# An antibody Fv against a FeoA-like protein, one mutant at a time

Our starting design was an antibody Fv modelled with its loops across the strands of its target and one edge against a helix. That target was the ferrous iron transporter FeoA-like domain-containing protein from Mucispirillum. All structures and binding effects here were predicted by a model, and experiments might tell a different story.

The target sequence: MKLSDAVANNTYIISSLSCDNHSDTLRISALGFIPGSKIKLLQSSPYKICVIGSGKIAISDNMADMINVEK

The starting design: VH: QVQLLESGAVLARPGTSVKISCKASGFNFAGYTLHWVKQRPGQGLEWIGGNFPGYGYTMYDPKFQGRVTITADTSTSTVFMELSSLRSEDTAVYYCARLSRGSFAYWGQGTLVTVSS VL: DIQMTQSPSSLSASVGDRVTITCKASQDIDGFLSWYQQKPEKAPKSLIYYADDLEDGVPSRFSGSGSGTDYTLTISSLQPEDFATYYCLQTWELPYTFGGGTKVEIK

Modelled complex:
Amino acid sequence: MKLSDAVANNTYIISSLSCDNHSDTLRISALGFIPGSKIKLLQSSPYKICVIGSGKIAISDNMADMINVEK
Amino acid sequence: QVQLLESGAVLARPGTSVKISCKASGFNFAGYTLHWVKQRPGQGLEWIGGNFPGYGYTMYDPKFQGRVTITADTSTSTVFMELSSLRSEDTAVYYCARLSRGSFAYWGQGTLVTVSS
Amino acid sequence: DIQMTQSPSSLSASVGDRVTITCKASQDIDGFLSWYQQKPEKAPKSLIYYADDLEDGVPSRFSGSGSGTDYTLTISSLQPEDFATYYCLQTWELPYTFGGGTKVEIK
Repeated sequence: MKLSDAVANNTYIISSLSCDNHSDTLRISALGFIPGSKIKLLQSSPYKICVIGSGKIAISDNMADMINVEK
Repeated sequence: QVQLLESGAVLARPGTSVKISCKASGFNFAGYTLHWVKQRPGQGLEWIGGNFPGYGYTMYDPKFQGRVTITADTSTSTVFMELSSLRSEDTAVYYCARLSRGSFAYWGQGTLVTVSS
Repeated sequence: DIQMTQSPSSLSASVGDRVTITCKASQDIDGFLSWYQQKPEKAPKSLIYYADDLEDGVPSRFSGSGSGTDYTLTISSLQPEDFATYYCLQTWELPYTFGGGTKVEIK
């Protein structure tokens, strides 16, 4: 499923990225969204807040649509 | 159809280097990590390392990090593993595999590297 | 590093037997464990991901269970094609580590 469809207060594993271009892949990866990484979704609305590694990151729904996750 | 096609068997001398390849098709190469797994004759499986071609990010088991270099070429959808300073214990089959859903669901056919004195 | 202790290292069984193979992790891996089957001179084949999810095309006689540190692969009724070596793998944290393998042989 996409991170954009994920439920808050759950932990997921990134399975893959589905980006249309190289610059989006680089930008998302530089924030720590790399396949195999554990993420916790703290908030889904009005914008998504994720814990990845030791950091909290706010992301848009458009960015979340590029990130495939699983439990 | 996901496919991983590895380069052919190699016969090498001790102290030299070998570079083997894994050509990927049937999926977004930049979106997944690709990994190398070692198996010595009659022995178990051992993870060497991996690469995320979308970012150029590389992972290694520390046991291999001094002698192994994993690279990728997105223009040819190919991941490489180079092993230097070859020893007899490097004689093994080397598999490439794609990680997805926390597992290696897709494997190459394996590349036999033989190191003979 | 997470150590994966797989047992037994080998077993002999007959067609129709129930076979159980275990993997014990040196720390909690939260179900990030997969199971593989390997026949001689072939690449490993994925059977189970996330501890208990069956890969597509894998017969239902294969099942996975466990949590925390203790995981089990079960073959409910062994078939002739199931004589192979089986491996577990943890993908919870780097470096990824395999169990030592279990060779299932014909009795």

HC and LC mark the antibody's heavy and light chains, each numbered sequentially. In CDR-H1, HC Gly31 made a backbone-to-backbone hydrogen bond with target Leu17, while HC Tyr32 and Thr33 rested on target Ser16 and Pro35. In CDR-H2, the rings of HC Phe52, Tyr55 and Tyr57 gathered around target Ile34. HC Arg101 and LC Tyr50 met target Glu70, LC Phe32 covered target Ile13, and LC Trp92 lay against target Lys38.

## The heavy-chain loops, from the helix to the strands

We began with HC Y55S, at a tyrosine that lay against target Leu26, Ser29, Ala30 and Ile34. The calculation disfavored it, and the starting design stayed. The mutant could not be placed reliably on the target. Serine is too short to span that patch, and this particular design probably depended on the ring's coverage.

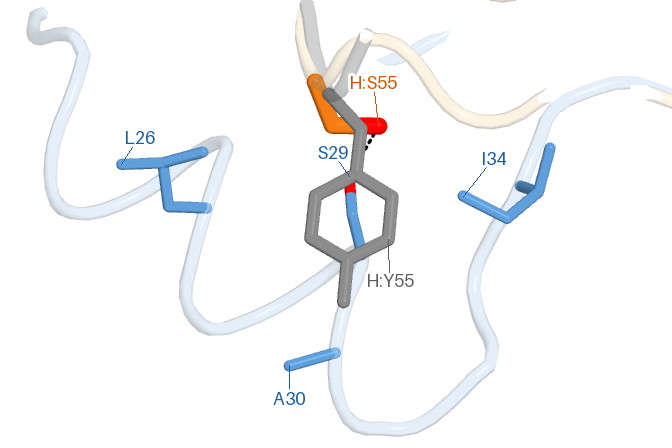
HC Y55S, with the old side chain in gray, the new one in orange, and target Leu26, Ser29, Ala30 and Ile34 in blue. These views use one predicted model apiece and draw its polar contacts as dashes; the text counts only contacts that most of the models share.

Next came HC T33S/Y55F with LC E55Q. The threonine had touched target Pro35 and the tyrosine the helix patch, while the glutamate had no steady partner. This combination was computed to be strongly unfavorable. No dependable binding arrangement emerged, and although each mutation was chemically modest, we could not tell which did the damage.

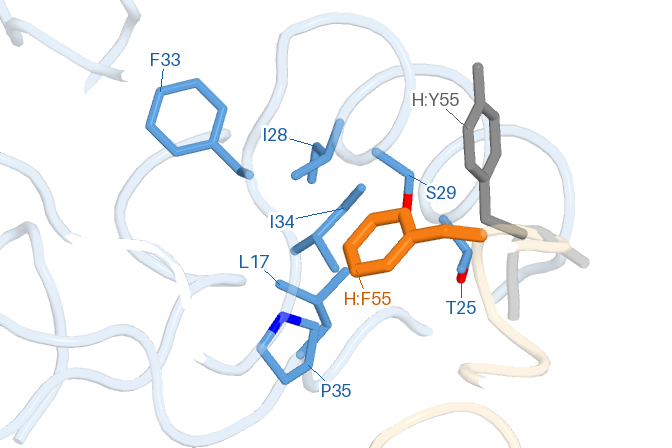
HC Y55F, overlaid on the earlier design's pose, near target Thr25, Ile28, Ser29 and Ile34.

HC Y57R replaced a ring that leaned on target Ile34. It was disfavored by the calculation, and the arginine's position was left uncertain. A flexible, charged side chain was presumably a poorer partner for a hydrophobic isoleucine than a flat ring.

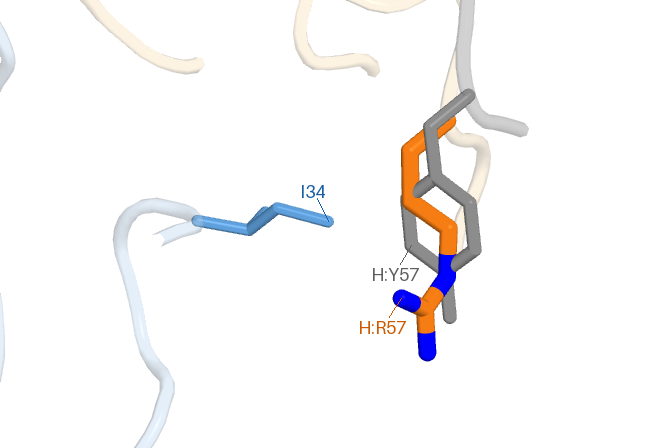
HC Y57R beside target Ile34.

In HC N28I/G31W/F52Y, all the mutations surrounded target Leu17. The asparagine had grazed it and target Cys19, the glycine had hydrogen-bonded to its backbone, and the phenylalanine had covered it along with target Ile34 and Pro35. The set was computed to be unfavorable. Added bulk near the backbone pairing was a plausible cause, but there was no trustworthy structure to check.

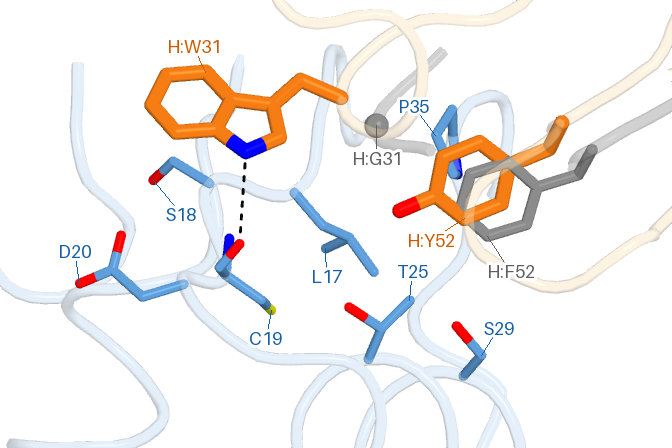
HC G31W/F52Y among target Leu17, Cys19, Thr25 and Pro35.

HC G31Y/F52H/Y55L changed that same glycine and phenylalanine, together with the tyrosine on the helix. The calculation strongly disfavored it and settled on no clear complex. Crowding at the glycine, a more polar ring against hydrophobic residues, and lost helix coverage could each have contributed.

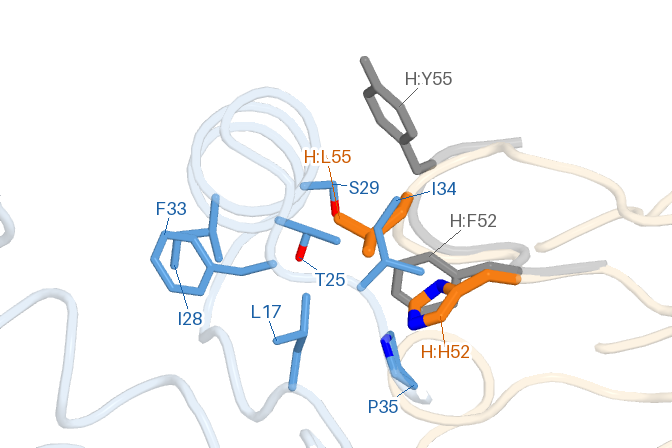
HC F52H/Y55L, superimposed on the earlier pose, with target Leu17, Ser29, Ile34 and Pro35.

Then HC N28I was tried alone, at the asparagine that only brushed target Leu17 and Cys19. It was computed to be unfavorable, with no reliable placement. Such faint contacts did not explain the result; perhaps the asparagine helped shape its own loop.

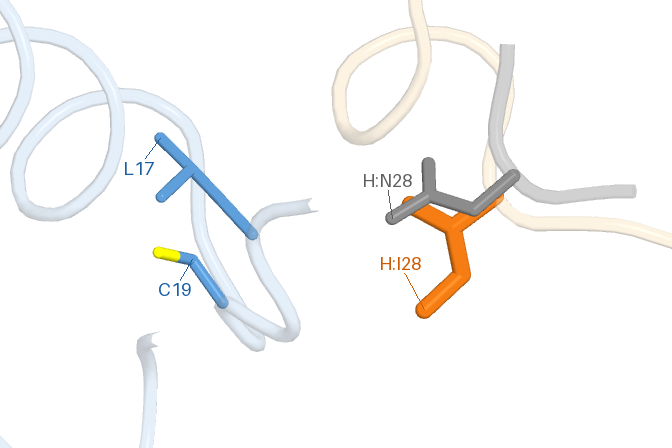
HC N28I next to target Leu17 and Cys19.

Over in CDR-H3, HC R101K exchanged one positive residue for another where arginine had rested against target Glu70. The calculation was essentially indifferent, so arginine stayed. Lysine only skimmed target Ser15 and Glu70, and HC Phe52 lost its contact with target Ile34. Keeping a positive charge near the glutamate may have been enough.

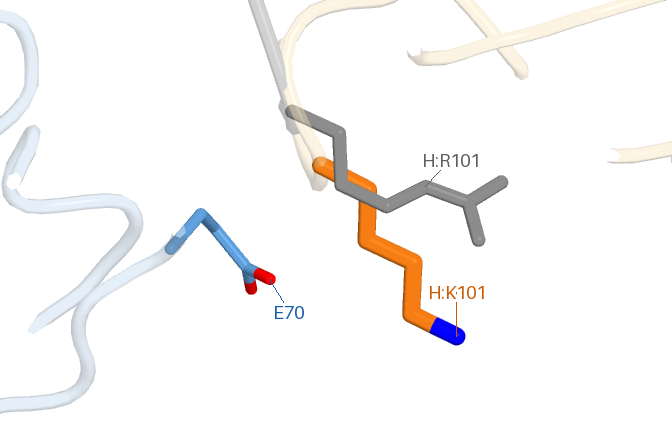
HC R101K facing target Glu70.

HC Y55K brought us back to the tyrosine spanning target Leu26, Ser29, Ala30 and Ile34. This mutant was strongly disfavored by the calculation, and its contacts could not be assigned. It likely paid twice, by losing the ring and by bringing a charge to a mostly nonpolar patch.

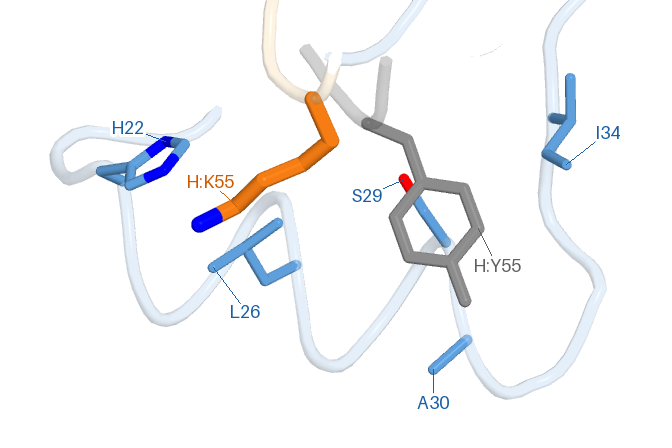
HC Y55K, laid over the earlier pose, with target His22, Leu26, Ser29, Ala30 and Ile34.

HC A30L/Y32N/Y55F altered an alanine that grazed target Thr25, the tyrosine on target Ser16, and the tyrosine on the helix. It was computed to be about neutral, and the starting design remained the best design so far. HC Leu30 reached target His22, which also gained a hydrogen bond from the HC Gly54 backbone, while HC Asn32 scarcely met target Ser16. Gains and losses may have cancelled. HC Phe55 kept all the tyrosine's partners, suggesting that those contacts did not require the hydroxyl.

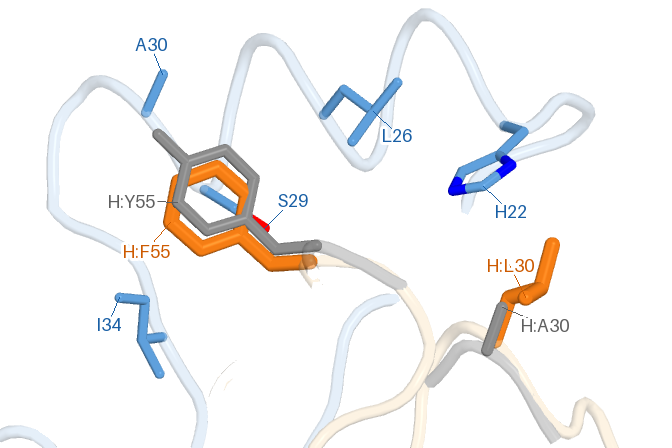
HC A30L/Y55F with target His22, Leu26, Ser29, Ala30 and Ile34.

## CDR-H3, CDR-L2 and the target's C-terminal end

The next mutant combined HC Y55S/L99F with LC D53R. The tyrosine had covered the helix patch, whereas neither the leucine in CDR-H3 nor the aspartate in CDR-L2 had touched the target consistently. The calculation favored it, and it became the best design so far.

HC Ser55 only brushed target Leu26 and Ser29, but HC Phe99 settled against target Ile13, Pro35 and Gly36. LC Arg53 formed a salt bridge with target Glu70 and a hydrogen bond to the backbone of target Lys71. Elsewhere, HC Phe52 reached target Thr25, LC Tyr50 reached target Lys71, and HC Arg101 gained a backbone hydrogen bond to target Ser15. Since the serine alone had been disfavored, the new ring, the charge reversal or both probably supplied the gain.

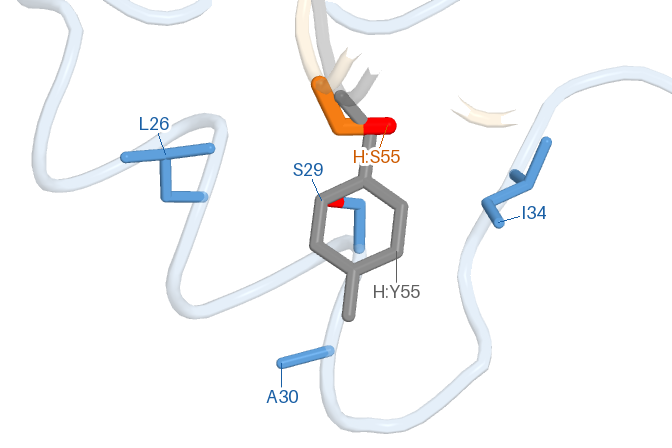
HC Y55S opposite target Leu26, Ser29, Ala30 and Ile34.

With those mutations carried forward, HC G102Q added a side chain where glycine had lightly touched target Ile13. It was computed to be highly unfavorable, and no convincing bound structure was found. Glutamine's long, polar side chain may not have fitted so close to the target's strand.

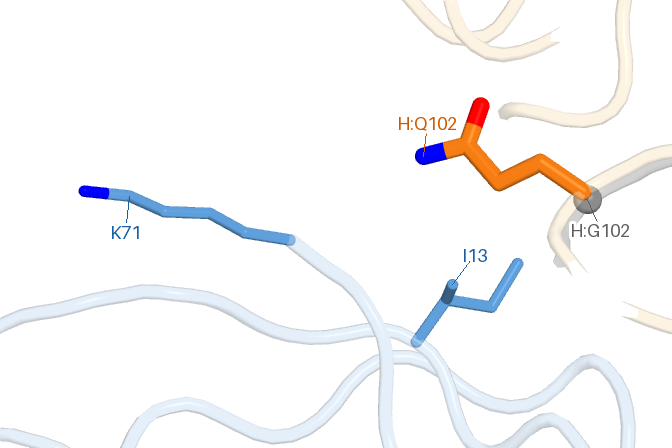
HC G102Q near target Ile13 and Lys71.

HC F99L restored leucine in place of the ring on target Ile13, Pro35 and Gly36. The calculation disfavored the reversal. Leucine made only glancing contact with target Ser15, Pro35 and Gly36, and both the HC Arg101 hydrogen bond and the LC Arg53 salt bridge disappeared. This isolated a contribution from phenylalanine, which seemed to fill space and also steady contacts farther away.

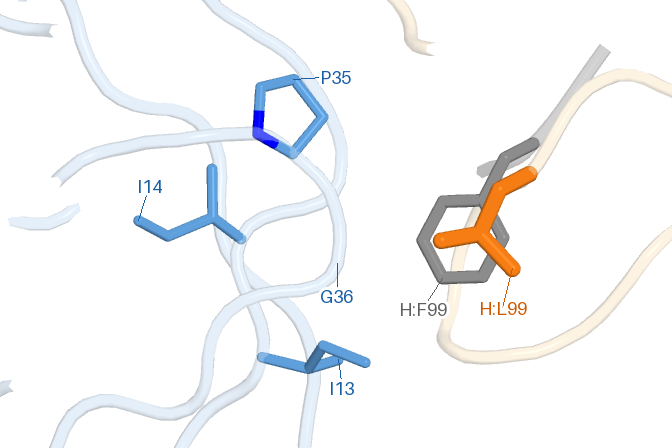
HC F99L against target Ile13, Ile14, Pro35 and Gly36.

LC Y50V put a small, branched side chain where tyrosine now lay on target Lys71. It was computed to be favorable, and valine joined the best design so far. Yet it barely reached target Glu70 and Lys71, so the contacts did not explain the gain. One possibility was that less bulk let the target's end sit more comfortably.

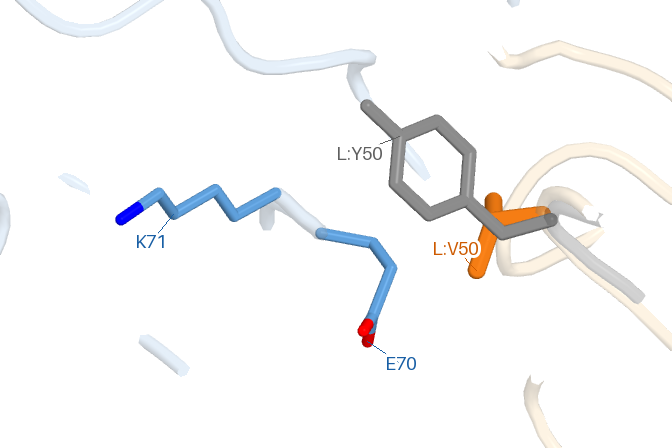
LC Y50V beside target Glu70 and Lys71.

## Around target Pro35 and Ile13

HC F52P removed the ring that touched target Leu17, Thr25, Ile34 and Pro35. It was heavily disfavored by the calculation, which gave no secure placement. Proline could hardly cover the same surface, and its constrained backbone may also have distorted CDR-H2.

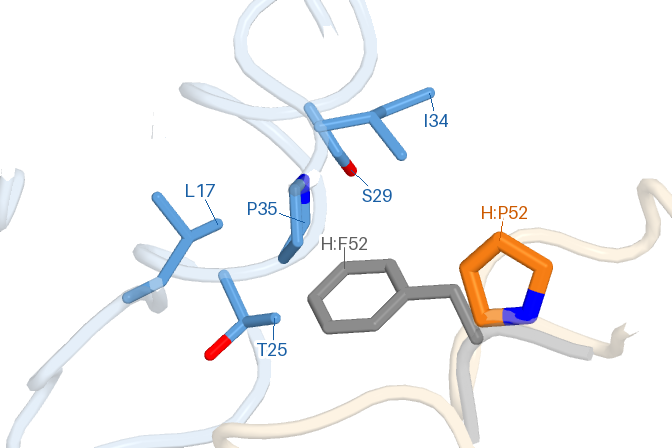
HC F52P, mapped onto the earlier pose, with target Leu17, Thr25, Ile34 and Pro35.

HC S55Y returned tyrosine to the position where serine skimmed target Leu26 and Ser29. The computed outcome was about unchanged, so serine was kept. The ring recovered its original patch, and LC Phe32, Val50 and Trp92 gained contacts with target Lys71, Glu70 and Thr11, respectively. But HC Phe52 lost target Thr25, HC Phe99 lost target Pro35, and LC Phe32 lost target Lys38. With support elsewhere, the interface apparently no longer depended on this tyrosine.

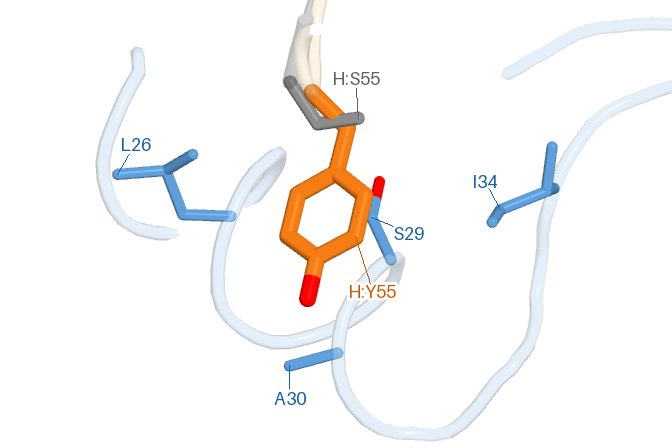
HC S55Y alongside target Leu26, Ser29, Ala30 and Ile34.

HC F99S put a small polar residue in place of the phenylalanine on target Ile13, Pro35 and Gly36. It was computed to be strongly unfavorable, leaving the binding geometry unresolved. Taken with the leucine mutant, this suggested that the site needed a large hydrophobic side chain.

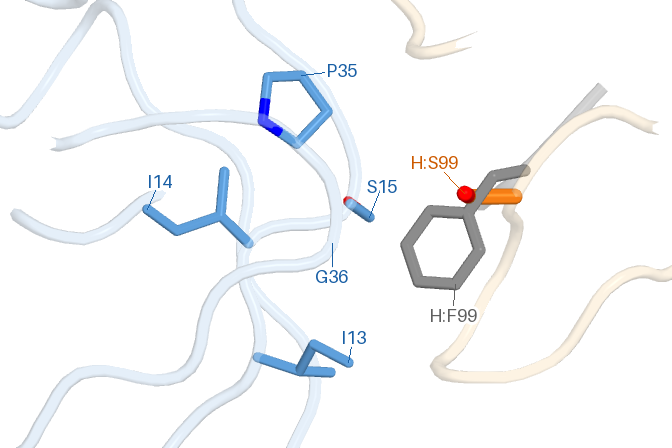
HC F99S with target Ile13, Ser15, Pro35 and Gly36.

HC G102T revisited the glycine that grazed target Ile13. The calculation favored it, and the mutation was kept. Threonine pressed against target Ile13 and Glu70. Around it, HC Phe99 traded target Ile13 for Ser15, LC Phe32 traded target Lys38 for Glu70 and Lys71, and HC Arg101 lost its backbone hydrogen bond to target Ser15. A compact side chain bearing both a methyl and a hydroxyl plausibly suited this partly nonpolar, partly charged site, where glutamine may have been too long.

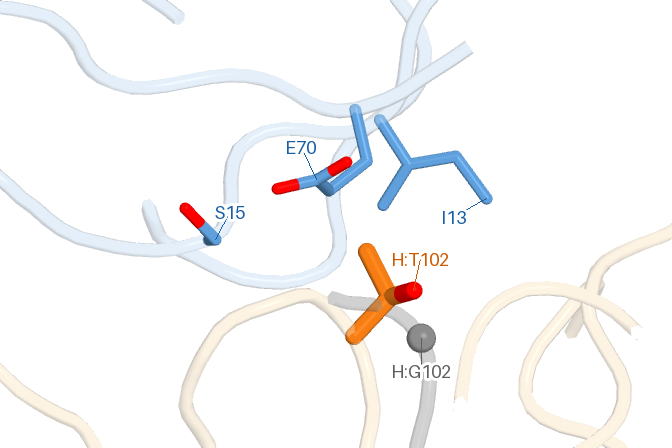
HC G102T among target Ile13, Ser15 and Glu70.

## The interface as a whole

The best design overall carried HC Y55S/L99F/G102T and LC Y50V/D53R. The calculation strongly favored it over the start, and its interface was predicted with confidence.

Its sequence: VH: QVQLLESGAVLARPGTSVKISCKASGFNFAGYTLHWVKQRPGQGLEWIGGNFPGSGYTMYDPKFQGRVTITADTSTSTVFMELSSLRSEDTAVYYCARFSRTSFAYWGQGTLVTVSS VL: DIQMTQSPSSLSASVGDRVTITCKASQDIDGFLSWYQQKPEKAPKSLIYVADRLEDGVPSRFSGSGSGTDYTLTISSLQPEDFATYYCLQTWELPYTFGGGTKVEIK

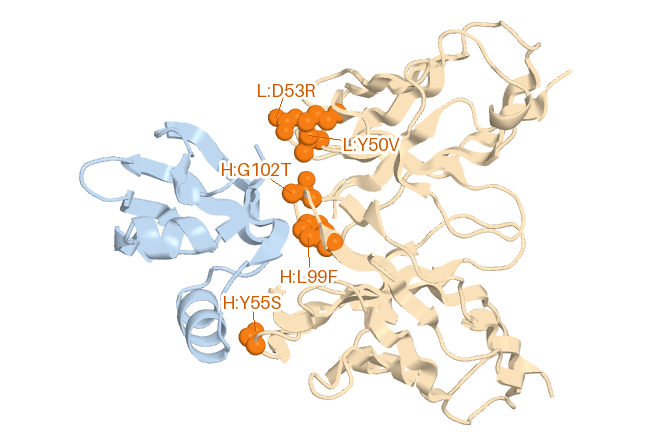
The whole final complex, with the target in pale blue, the binder in pale orange, and side chains that differ from the start as orange spheres.

So what did this target want from a binder? The predictions favored aromatic rings around target Ile34 and Pro35, supplied by HC Phe52, Tyr57 and Phe99, with HC Thr33 alongside. The backbone pairing of HC Gly31 with target Leu17 persisted, as did LC Phe32 on target Ile13 and LC Trp92 on target Lys38.

Near target Glu70, they favored compact, branched residues: threonine at HC 102 and valine at LC 50. Positive charge also appeared to suit that region, with arginine or lysine at HC 101 and a salt-bridging arginine at LC 53, although the latter was never tested alone. HC 55 depended on context, since tyrosine was preferred to serine at first but made little difference once other parts of the interface had changed.

The predictions argued against positive charges at HC 55 and 57, proline at HC 52, smaller residues at HC 99, glutamine at HC 102 and isoleucine at HC 28. Bulky rings at HC 31 were suspect too, though they appeared only in combinations. Above all, the predictions favored broad rings on the target's hydrophobic loop and short side chains at HC 102 and LC 50, beside its C-terminal strand.